# Fitting a minibinder to a sulfur-transfer protein

A protein surface that mixes exposed hydrocarbon with acidic and basic side chains poses two chemical problems at once. A binder has to cover the nonpolar parts, and it has to compensate any charged group it takes out of water. The target here, tRNA 2-thiouridine synthesizing protein A from Desulfonatronum, presents such a surface to a 63-residue helical minibinder. Nothing here has been made or assayed, so all structures and binding effects are predictions.

Target sequence: MEILTMETRTMQETHPSEWEFDEEFDGGEETCGRVIINLYTYLLPMPPGTKVLLISKDPAAHIEFPAWCRMTKNTLLDKRHPYYLIEYKPELKKE

Starting binder: SNFSAAESLRRRKFLIIQIKIYFPLSQEIKENPDEDDASKKEVDAAVASIEAEMQEAIAELMQ

A model of the two together, with the target as the first chain:
Amino acid sequence: MEILTMETRTMQETHPSEWEFDEEFDGGEETCGRVIINLYTYLLPMPPGTKVLLISKDPAAHIEFPAWCRMTKNTLLDKRHPYYLIEYKPELKKE
Amino acid sequence: SNFSAAESLRRRKFLIIQIKIYFPLSQEIKENPDEDDASKKEVDAAVASIEAEMQEAIAELMQ
């Protein structure tokens, strides 16, 4: 038995089953920038530590969402396009 | 037409937020490219796209 035609570049697989998250945010096919703005707004009332499954089919997602996490100090726990597992860690002002 | 001062204000707020997010995002990508998962060409394209959207947002705000 031999399988050599399997190079179906699917973006339709589900996320890994071991991922644990509290919220799901579907960015669909919108550009990452619009998704980021909406996600930023969505997360504002959420407690620190909220885990979000972010879904984005934008081909730039694998560049822009990790960068957004780095600049905001949210933790990118794992990624498998179009799925991104993010832990919300808003900075706390202690002064 | 006078259908939405509230919608116009909401649009302008969105554009301001967009610029406030996009400018540091483009800087982060430029300064810390993910070379393991992205080519230089992909990084350059992402930056160009962010900057183009930012320019459009600025132009709309100045309208």

Substitutions are always in the binder. Each round modifies the current lead, initially the starting binder, and its substitutions are kept only if predicted binding improves.

## Round 1

I21->V/E42->K/V43->T. In helix 1, I21 rests against target I36, I37 and Y40, while E42 and V43 in helix 2 graze the region around target I63.

Predicted affinity is much lower. V21 reaches only target I37, and binder A38 leaves target I63. New contacts from K42 to target H62 and from binder E53 to target T31 do not compensate. Shortening I21 plausibly leaves nonpolar surface uncovered.

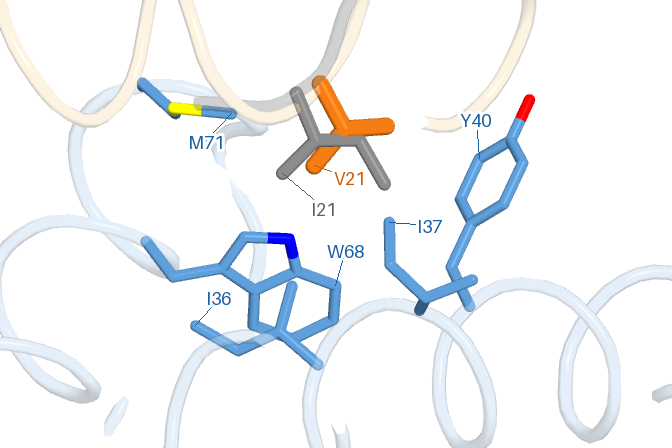
I21->V beside target I36, I37 and Y40, with the old side chain gray, the new one orange and target residues blue. Only one of the repeated predictions is pictured each time, with dashes for its possible hydrogen bonds; only those that persist from model to model count as bonds in the text.

## Round 2

I21->F/Y22->R/E53->M. I21 covers target I36, I37 and Y40, its neighbor Y22 lies on target G33, and E53 in helix 2 skims target T31.

The variant comes out far behind in the prediction, with no reliable binding mode. Phenylalanine may crowd its site, and arginine would put positive charge near target R34.

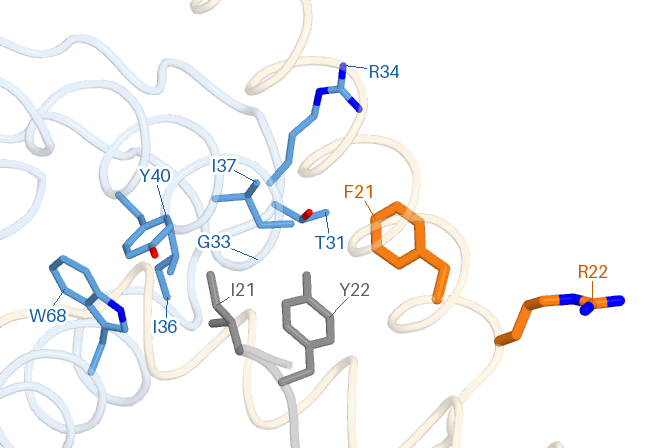
I21->F/Y22->R overlaid on the lead's pose, near target G33, R34, I37 and Y40.

## Round 3

Q18->M/Y22->N/N32->P. Q18 in helix 1 touches target I37, Y22 covers target G33, and loop residue N32 makes a backbone hydrogen bond to target R70.

Predicted binding is sharply reduced, and the docking is uncertain. Glycine leaves a space that a partner's ring can fill, which asparagine may be too small to do. Proline could also distort the loop.

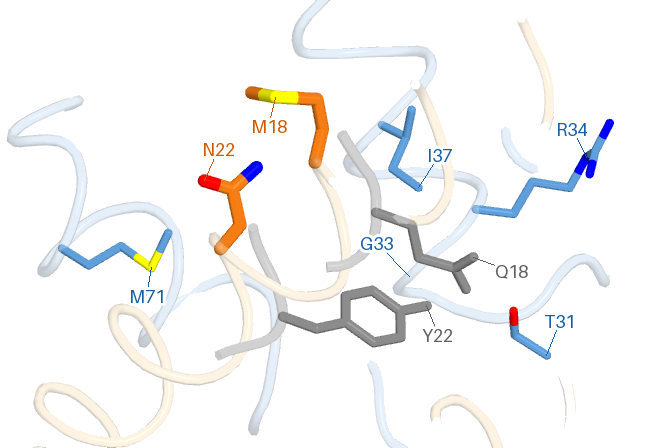
Y22->N/Q18->M overlaid on the lead's pose, near target G33, R34 and I37.

## Round 4

Y22->F/S26->A/K30->R. Of these helix 1 residues, only Y22, on target G33, makes steady contact.

Predicted affinity is far lower, with no trustworthy placement of the binder. The changes are conservative, and the contacts do not explain so large a loss.

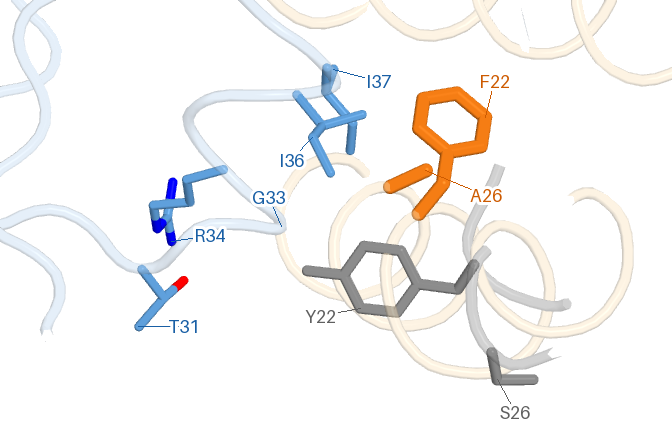
Y22->F/S26->A with target G33, R34 and I37.

## Round 5

I17->E/I29->L/E42->R. In helix 1, I17 brushes target I37, and I29 sits against target I63, E64 and A67. E42 grazes target H62 and I63.

The prediction puts this variant well behind and cannot settle on a pose. Leucine branches differently and may fit the I29 site poorly, while glutamate brings charge to a nonpolar patch.

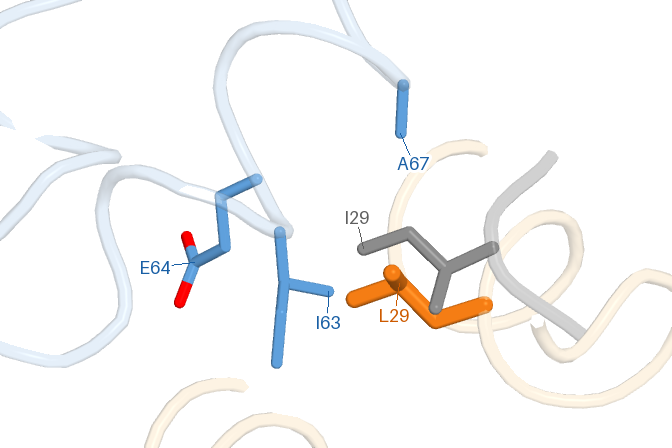
I29->L with target I63, E64 and A67.

## Round 6

F14->Q/I21->K/N32->W. F14 in helix 1 leans on target R34 and I37, I21 covers target I36, I37 and Y40, and N32 bonds to target R70.

Predicted binding is greatly reduced, and no dependable complex emerges. Lysine at 21 is a likely culprit, since burying its charge among hydrophobic side chains is costly.

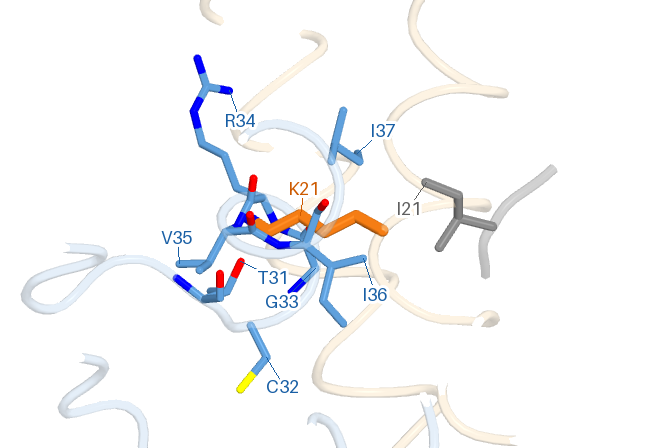
I21->K overlaid on the lead's pose, near target R34, I36 and I37.

## Round 7

Y22->Q/L25->D/E42->K. Y22 lies on target G33, L25 in helix 1 nestles among target A67, W68 and M71, and E42 sits at the margin by target H62 and I63.

Predicted affinity is again much lower, and the pose is unresolved. Aspartate would give up its water without finding a partner in the leucine's nonpolar site. Losing the tyrosine ring may add to the cost.

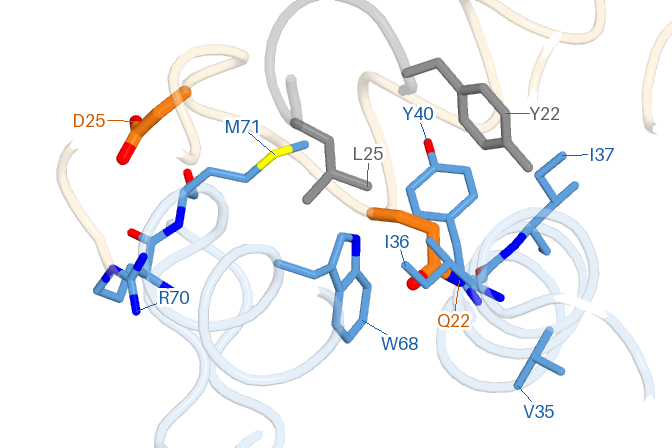
Y22->Q/L25->D overlaid on the lead's pose, near target I37, W68 and M71.

## Round 8

P24->N/A46->S/S49->R. P24 in helix 1 touches target M71. In helix 2, A46 touches target I63, and S49 has no lasting partner.

The variant comes out ahead in the prediction and becomes the current lead. R49 lies against target T31 and forms salt bridges with target D58 and E64, while S46 adds a hydrogen bond to that same glutamate. N24 keeps the contact with target M71, although binder E28 stops packing against target R70.

Helix 2 now complements an acidic patch, which probably explains the gain. Removing a proline may also steady helix 1, and the contributions cannot be separated.

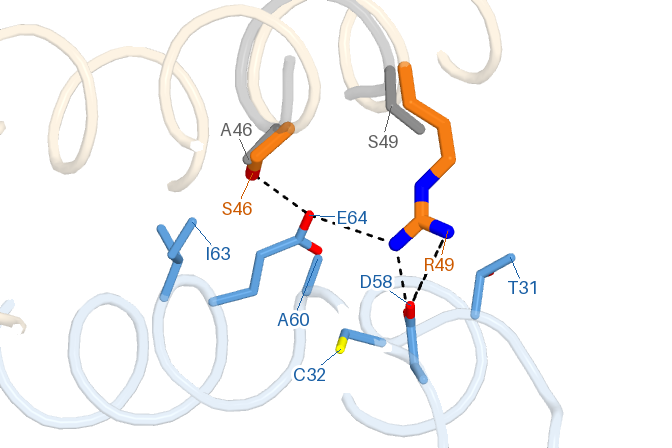
A46->S/S49->R with target T31, D58, I63 and E64.

## Round 9

L25->S/E35->I/R49->K. L25 contacts target E64, A67, W68 and M71, loop residue E35 rests on target R70, and R49 pairs with target D58 and E64.

Predicted binding is heavily reduced, leaving no credible pose. Serine would leave the leucine's site largely empty, and the other substitutions may weaken charge pairing.

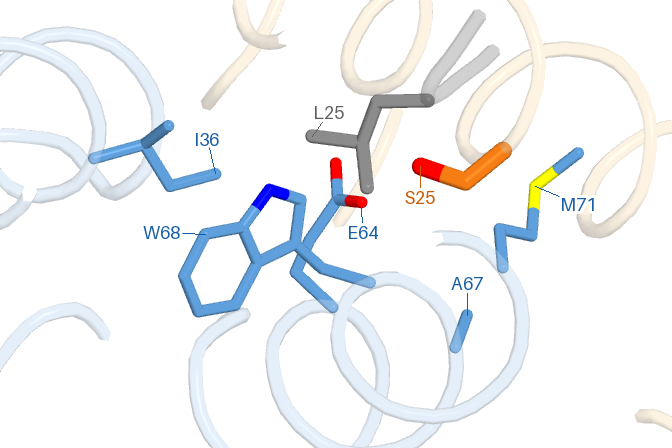
L25->S with target A67, W68 and M71.

## Round 10

S8->R/Y22->F/I29->V. S8 in helix 1 has no steady contact. Y22 covers target G33 and now hydrogen-bonds to the backbone of target R34, and I29 meets target I63, E64 and A67.

This combination falls far behind in the prediction, its binding mode undetermined. Phenylalanine lacks the tyrosine hydroxyl, and valine may underfill its site. Both variants with F22 fare badly, but neither isolates it.

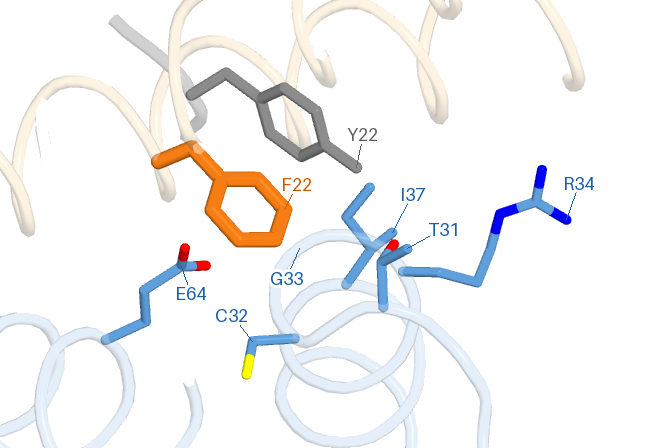
Y22->F overlaid on the lead's pose, near target G33, R34 and I37.

## Round 11

F14->M/Q18->E/N32->G. F14 leans on target R34 and I37, Q18 touches target I37, and N32 now only grazes target R70.

Predicted affinity is higher, and this becomes the current lead. E18 forms a salt bridge with target R34 while staying against target I37, and binder R11 no longer sits close to that like-charged arginine. M14 makes only light contacts and G32 none that last. Binder I17 and I21 gain packing on target Y40, and binder Y22 gains target I37.

Better charge matching and a reseated helix 1 are the likely reasons. Y22 loses its hydrogen bond to the target backbone, so that bond appears dispensable.

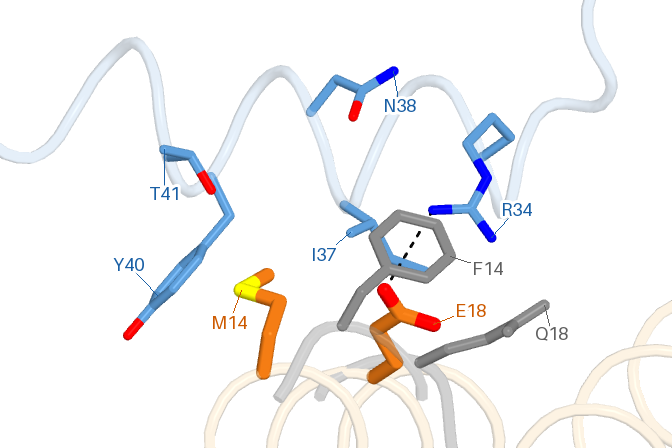
F14->M/Q18->E with target R34, I37 and Y40.

## Round 12

E18->D/A38->L/I50->L. E18 pairs with target R34 and touches target I37, A38 in the loop rests on target I63, and I50 in helix 2 lies against target E64.

Predicted binding is reduced. D18 and L50 keep their contacts, but L38 leaves the target. Binder E35 loses target P66 and its salt bridge to target R70, and binder D37 loses a backbone hydrogen bond to target H62. The bulkier residue at 38 may be displacing the loop.

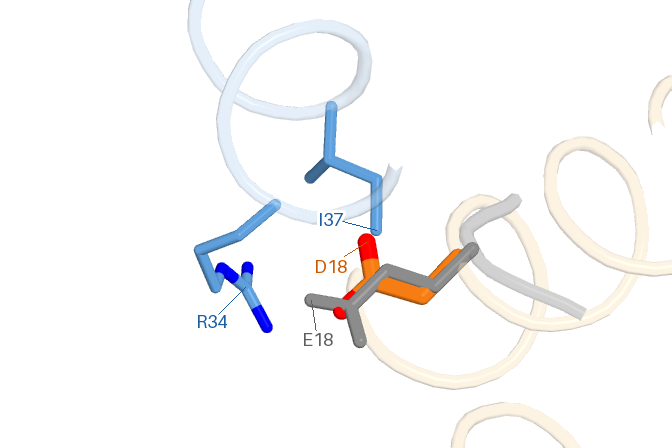
E18->D with target R34 and I37.

## Round 13

Y22->T/E35->Q/E53->N. Y22 covers target G33 and I37, E35 rests on target P66 and pairs with target R70 and K79, and E53 hydrogen-bonds to target T31.

The variant comes out behind in the prediction. T22 and N53 lose steady contact, probably through shorter reach, and binder L25 slips off target I36. Neutral Q35 shifts to target I63 and gives up the salt bridges. Binder D37 picks up target K79, apparently without making up the loss.

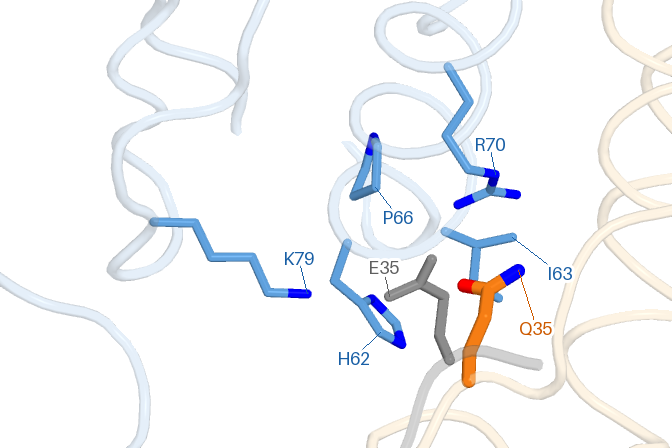
E35->Q with target I63, P66, R70 and K79.

## Round 14

I17->K/E28->R/E42->A. I17 lies on target Y40. E28 in helix 1 touches target A67 and M71 and pairs with target R70, while E42 skims target H62 and I63.

Predicted affinity is substantially lower. R28 puts a positive charge beside target R70, and this repulsion is the likeliest cause. K17 hydrogen-bonds to target Y40, but binder I21 loses that ring. In the binder's loop, P33 leaves target R70 and E35 no longer pairs with target K79.

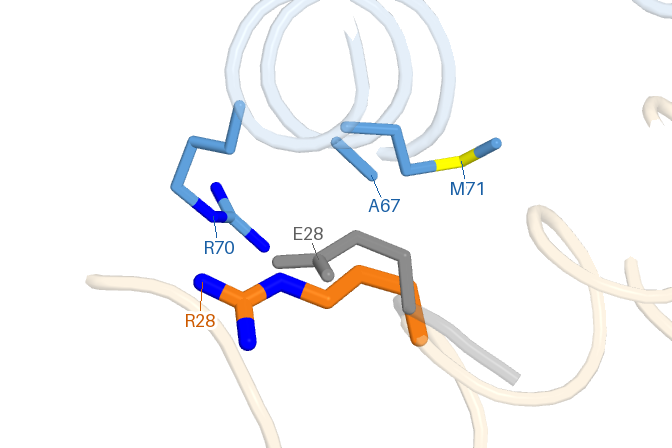
E28->R with target A67, R70 and M71.

## Round 15

N24->I/L25->I/A38->R. N24 touches target M71, L25 fits among target I36, A67, W68 and M71, and A38 rests on target I63.

Predicted binding is strongly reduced. I24 retains target M71, but I25 reaches only target I36 and W68, suggesting that shape matters as well as hydrophobicity. R38 merely brushes target H62, and binder E35 loses target P66, R70 and K79. As in round 12, enlarging residue 38 coincides with a disrupted loop.

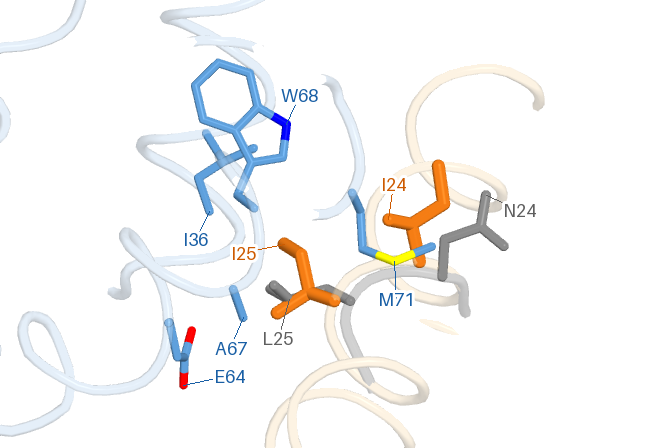
L25->I/N24->I with target I36, A67, W68 and M71.

## Round 16

L25->K/A38->S/E42->L. L25 occupies the site around target W68, A38 touches target I63, and E42 lies loosely by target H62 and I63.

The prediction places the variant far behind and finds no convincing pose. Lysine probably suffers as aspartate does in round 7, with its charge stranded among nonpolar residues.

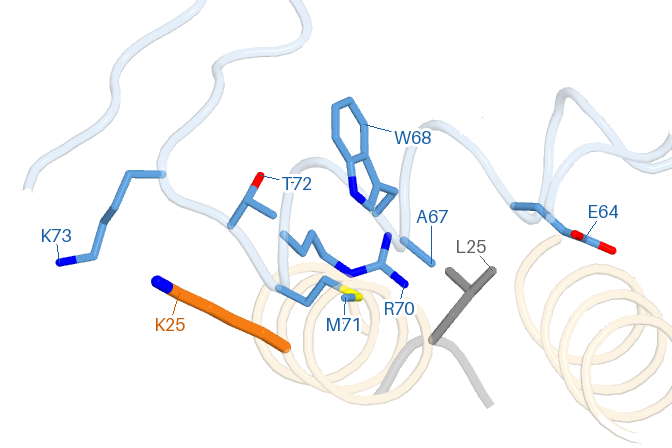
L25->K overlaid on the lead's pose, near target A67, W68 and M71.

## Round 17

D37->N/E42->Q/E53->Q. Loop residue D37 lies against target H62 and makes a backbone hydrogen bond to it. E42 grazes target H62 and I63, and E53 packs against and hydrogen-bonds to target T31.

Predicted binding is essentially unchanged, so the current lead stays. N37 and Q53 preserve the hydrogen bonds, and Q42 remains peripheral. None of these acids forms a salt bridge with the target in the lead, which may be why amides of similar size serve equally well.

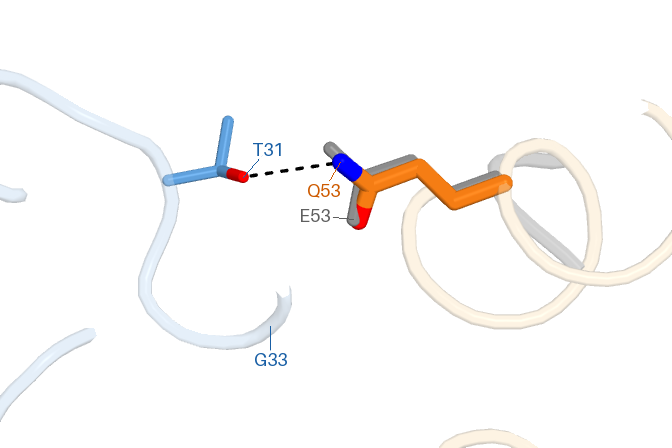
E53->Q with target T31 and G33.

## Round 18

N24->D/I29->S/D37->N. N24 touches target M71, I29 sits against target I63, E64 and A67, and D37 bonds to target H62.

Predicted affinity is far lower, and the binder's position is uncertain. N37 is tolerated in round 17, so suspicion falls on the lost bulk at 29 or the new charge beside target M71.

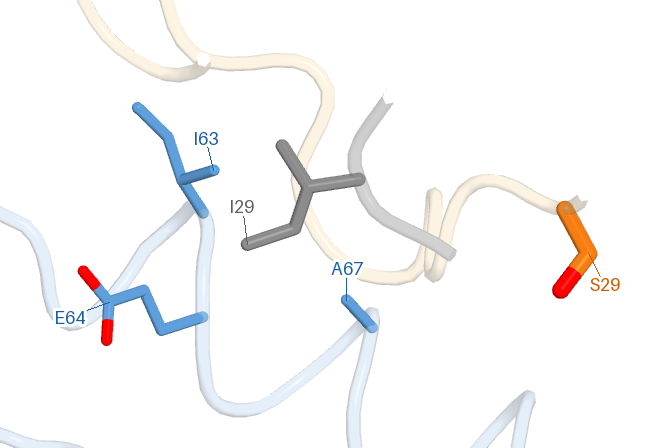
I29->S overlaid on the lead's pose, near target I63, E64 and A67.

## Round 19

Y22->M/P33->K/R49->K. Y22 covers target G33 and I37, P33 in the loop rests on target R70, and R49 touches target T31 while bridging target D58 and E64.

The variant ends up far behind in the prediction. K49 keeps target T31 and D58 but loses E64, probably because its single amino group cannot span both acids as guanidinium can. M22 uncovers target G33, and K33 makes no steady contact. Binder I21 also loses target I37, and binder E35 loses target P66 and K79.

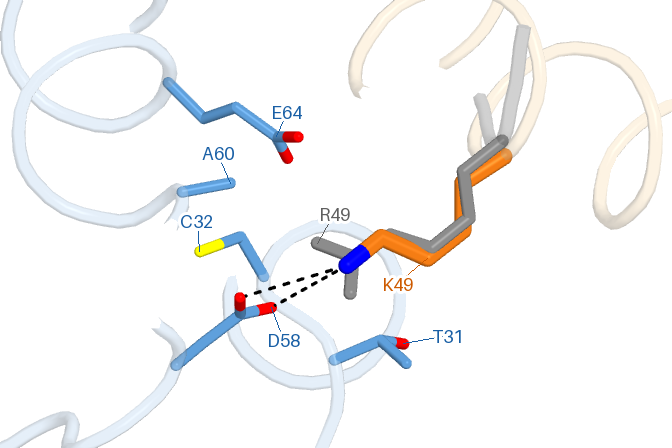
R49->K with target T31, D58 and E64.

## What this target wants

The best design is the round 11 lead, carrying F14->M/Q18->E/P24->N/N32->G/A46->S/S49->R. Its predicted affinity is much higher than the starting binder's, and its interface is modelled with confidence.

Final binder: SNFSAAESLRRRKMLIIEIKIYFNLSQEIKEGPDEDDASKKEVDASVARIEAEMQEAIAELMQ

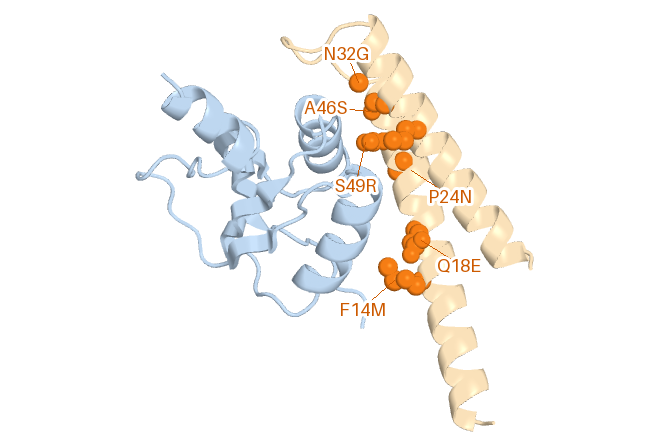
The final complex, with the target pale blue, the binder pale orange and side chains that differ from the start as orange spheres.

Because substitutions come in groups, the preferences at single positions are inferences. The predictions favor a closely fitted nonpolar face on helix 1: isoleucines at 17 and 21 against target Y40, tyrosine at 22 over target G33 and I37, leucine at 25 by target W68, and isoleucine at 29 by target I63 and A67. Every variant that alters one of these is predicted to bind less well, even when the replacement is similar.

Around that face, the predictions favor complementary charge. Binder E18 meets target R34, binder E28 and E35 meet target R70, and E35 also reaches target K79. On helix 2, arginine at 49 spans target D58 and E64, supported by a serine hydroxyl at 46. Binder positions 37, 42 and 53 accept either acids or their amides.

The predictions argue against charge or lost bulk in the nonpolar face, positive charge facing target R70, lysine in place of binder R49, and a large side chain at loop position 38.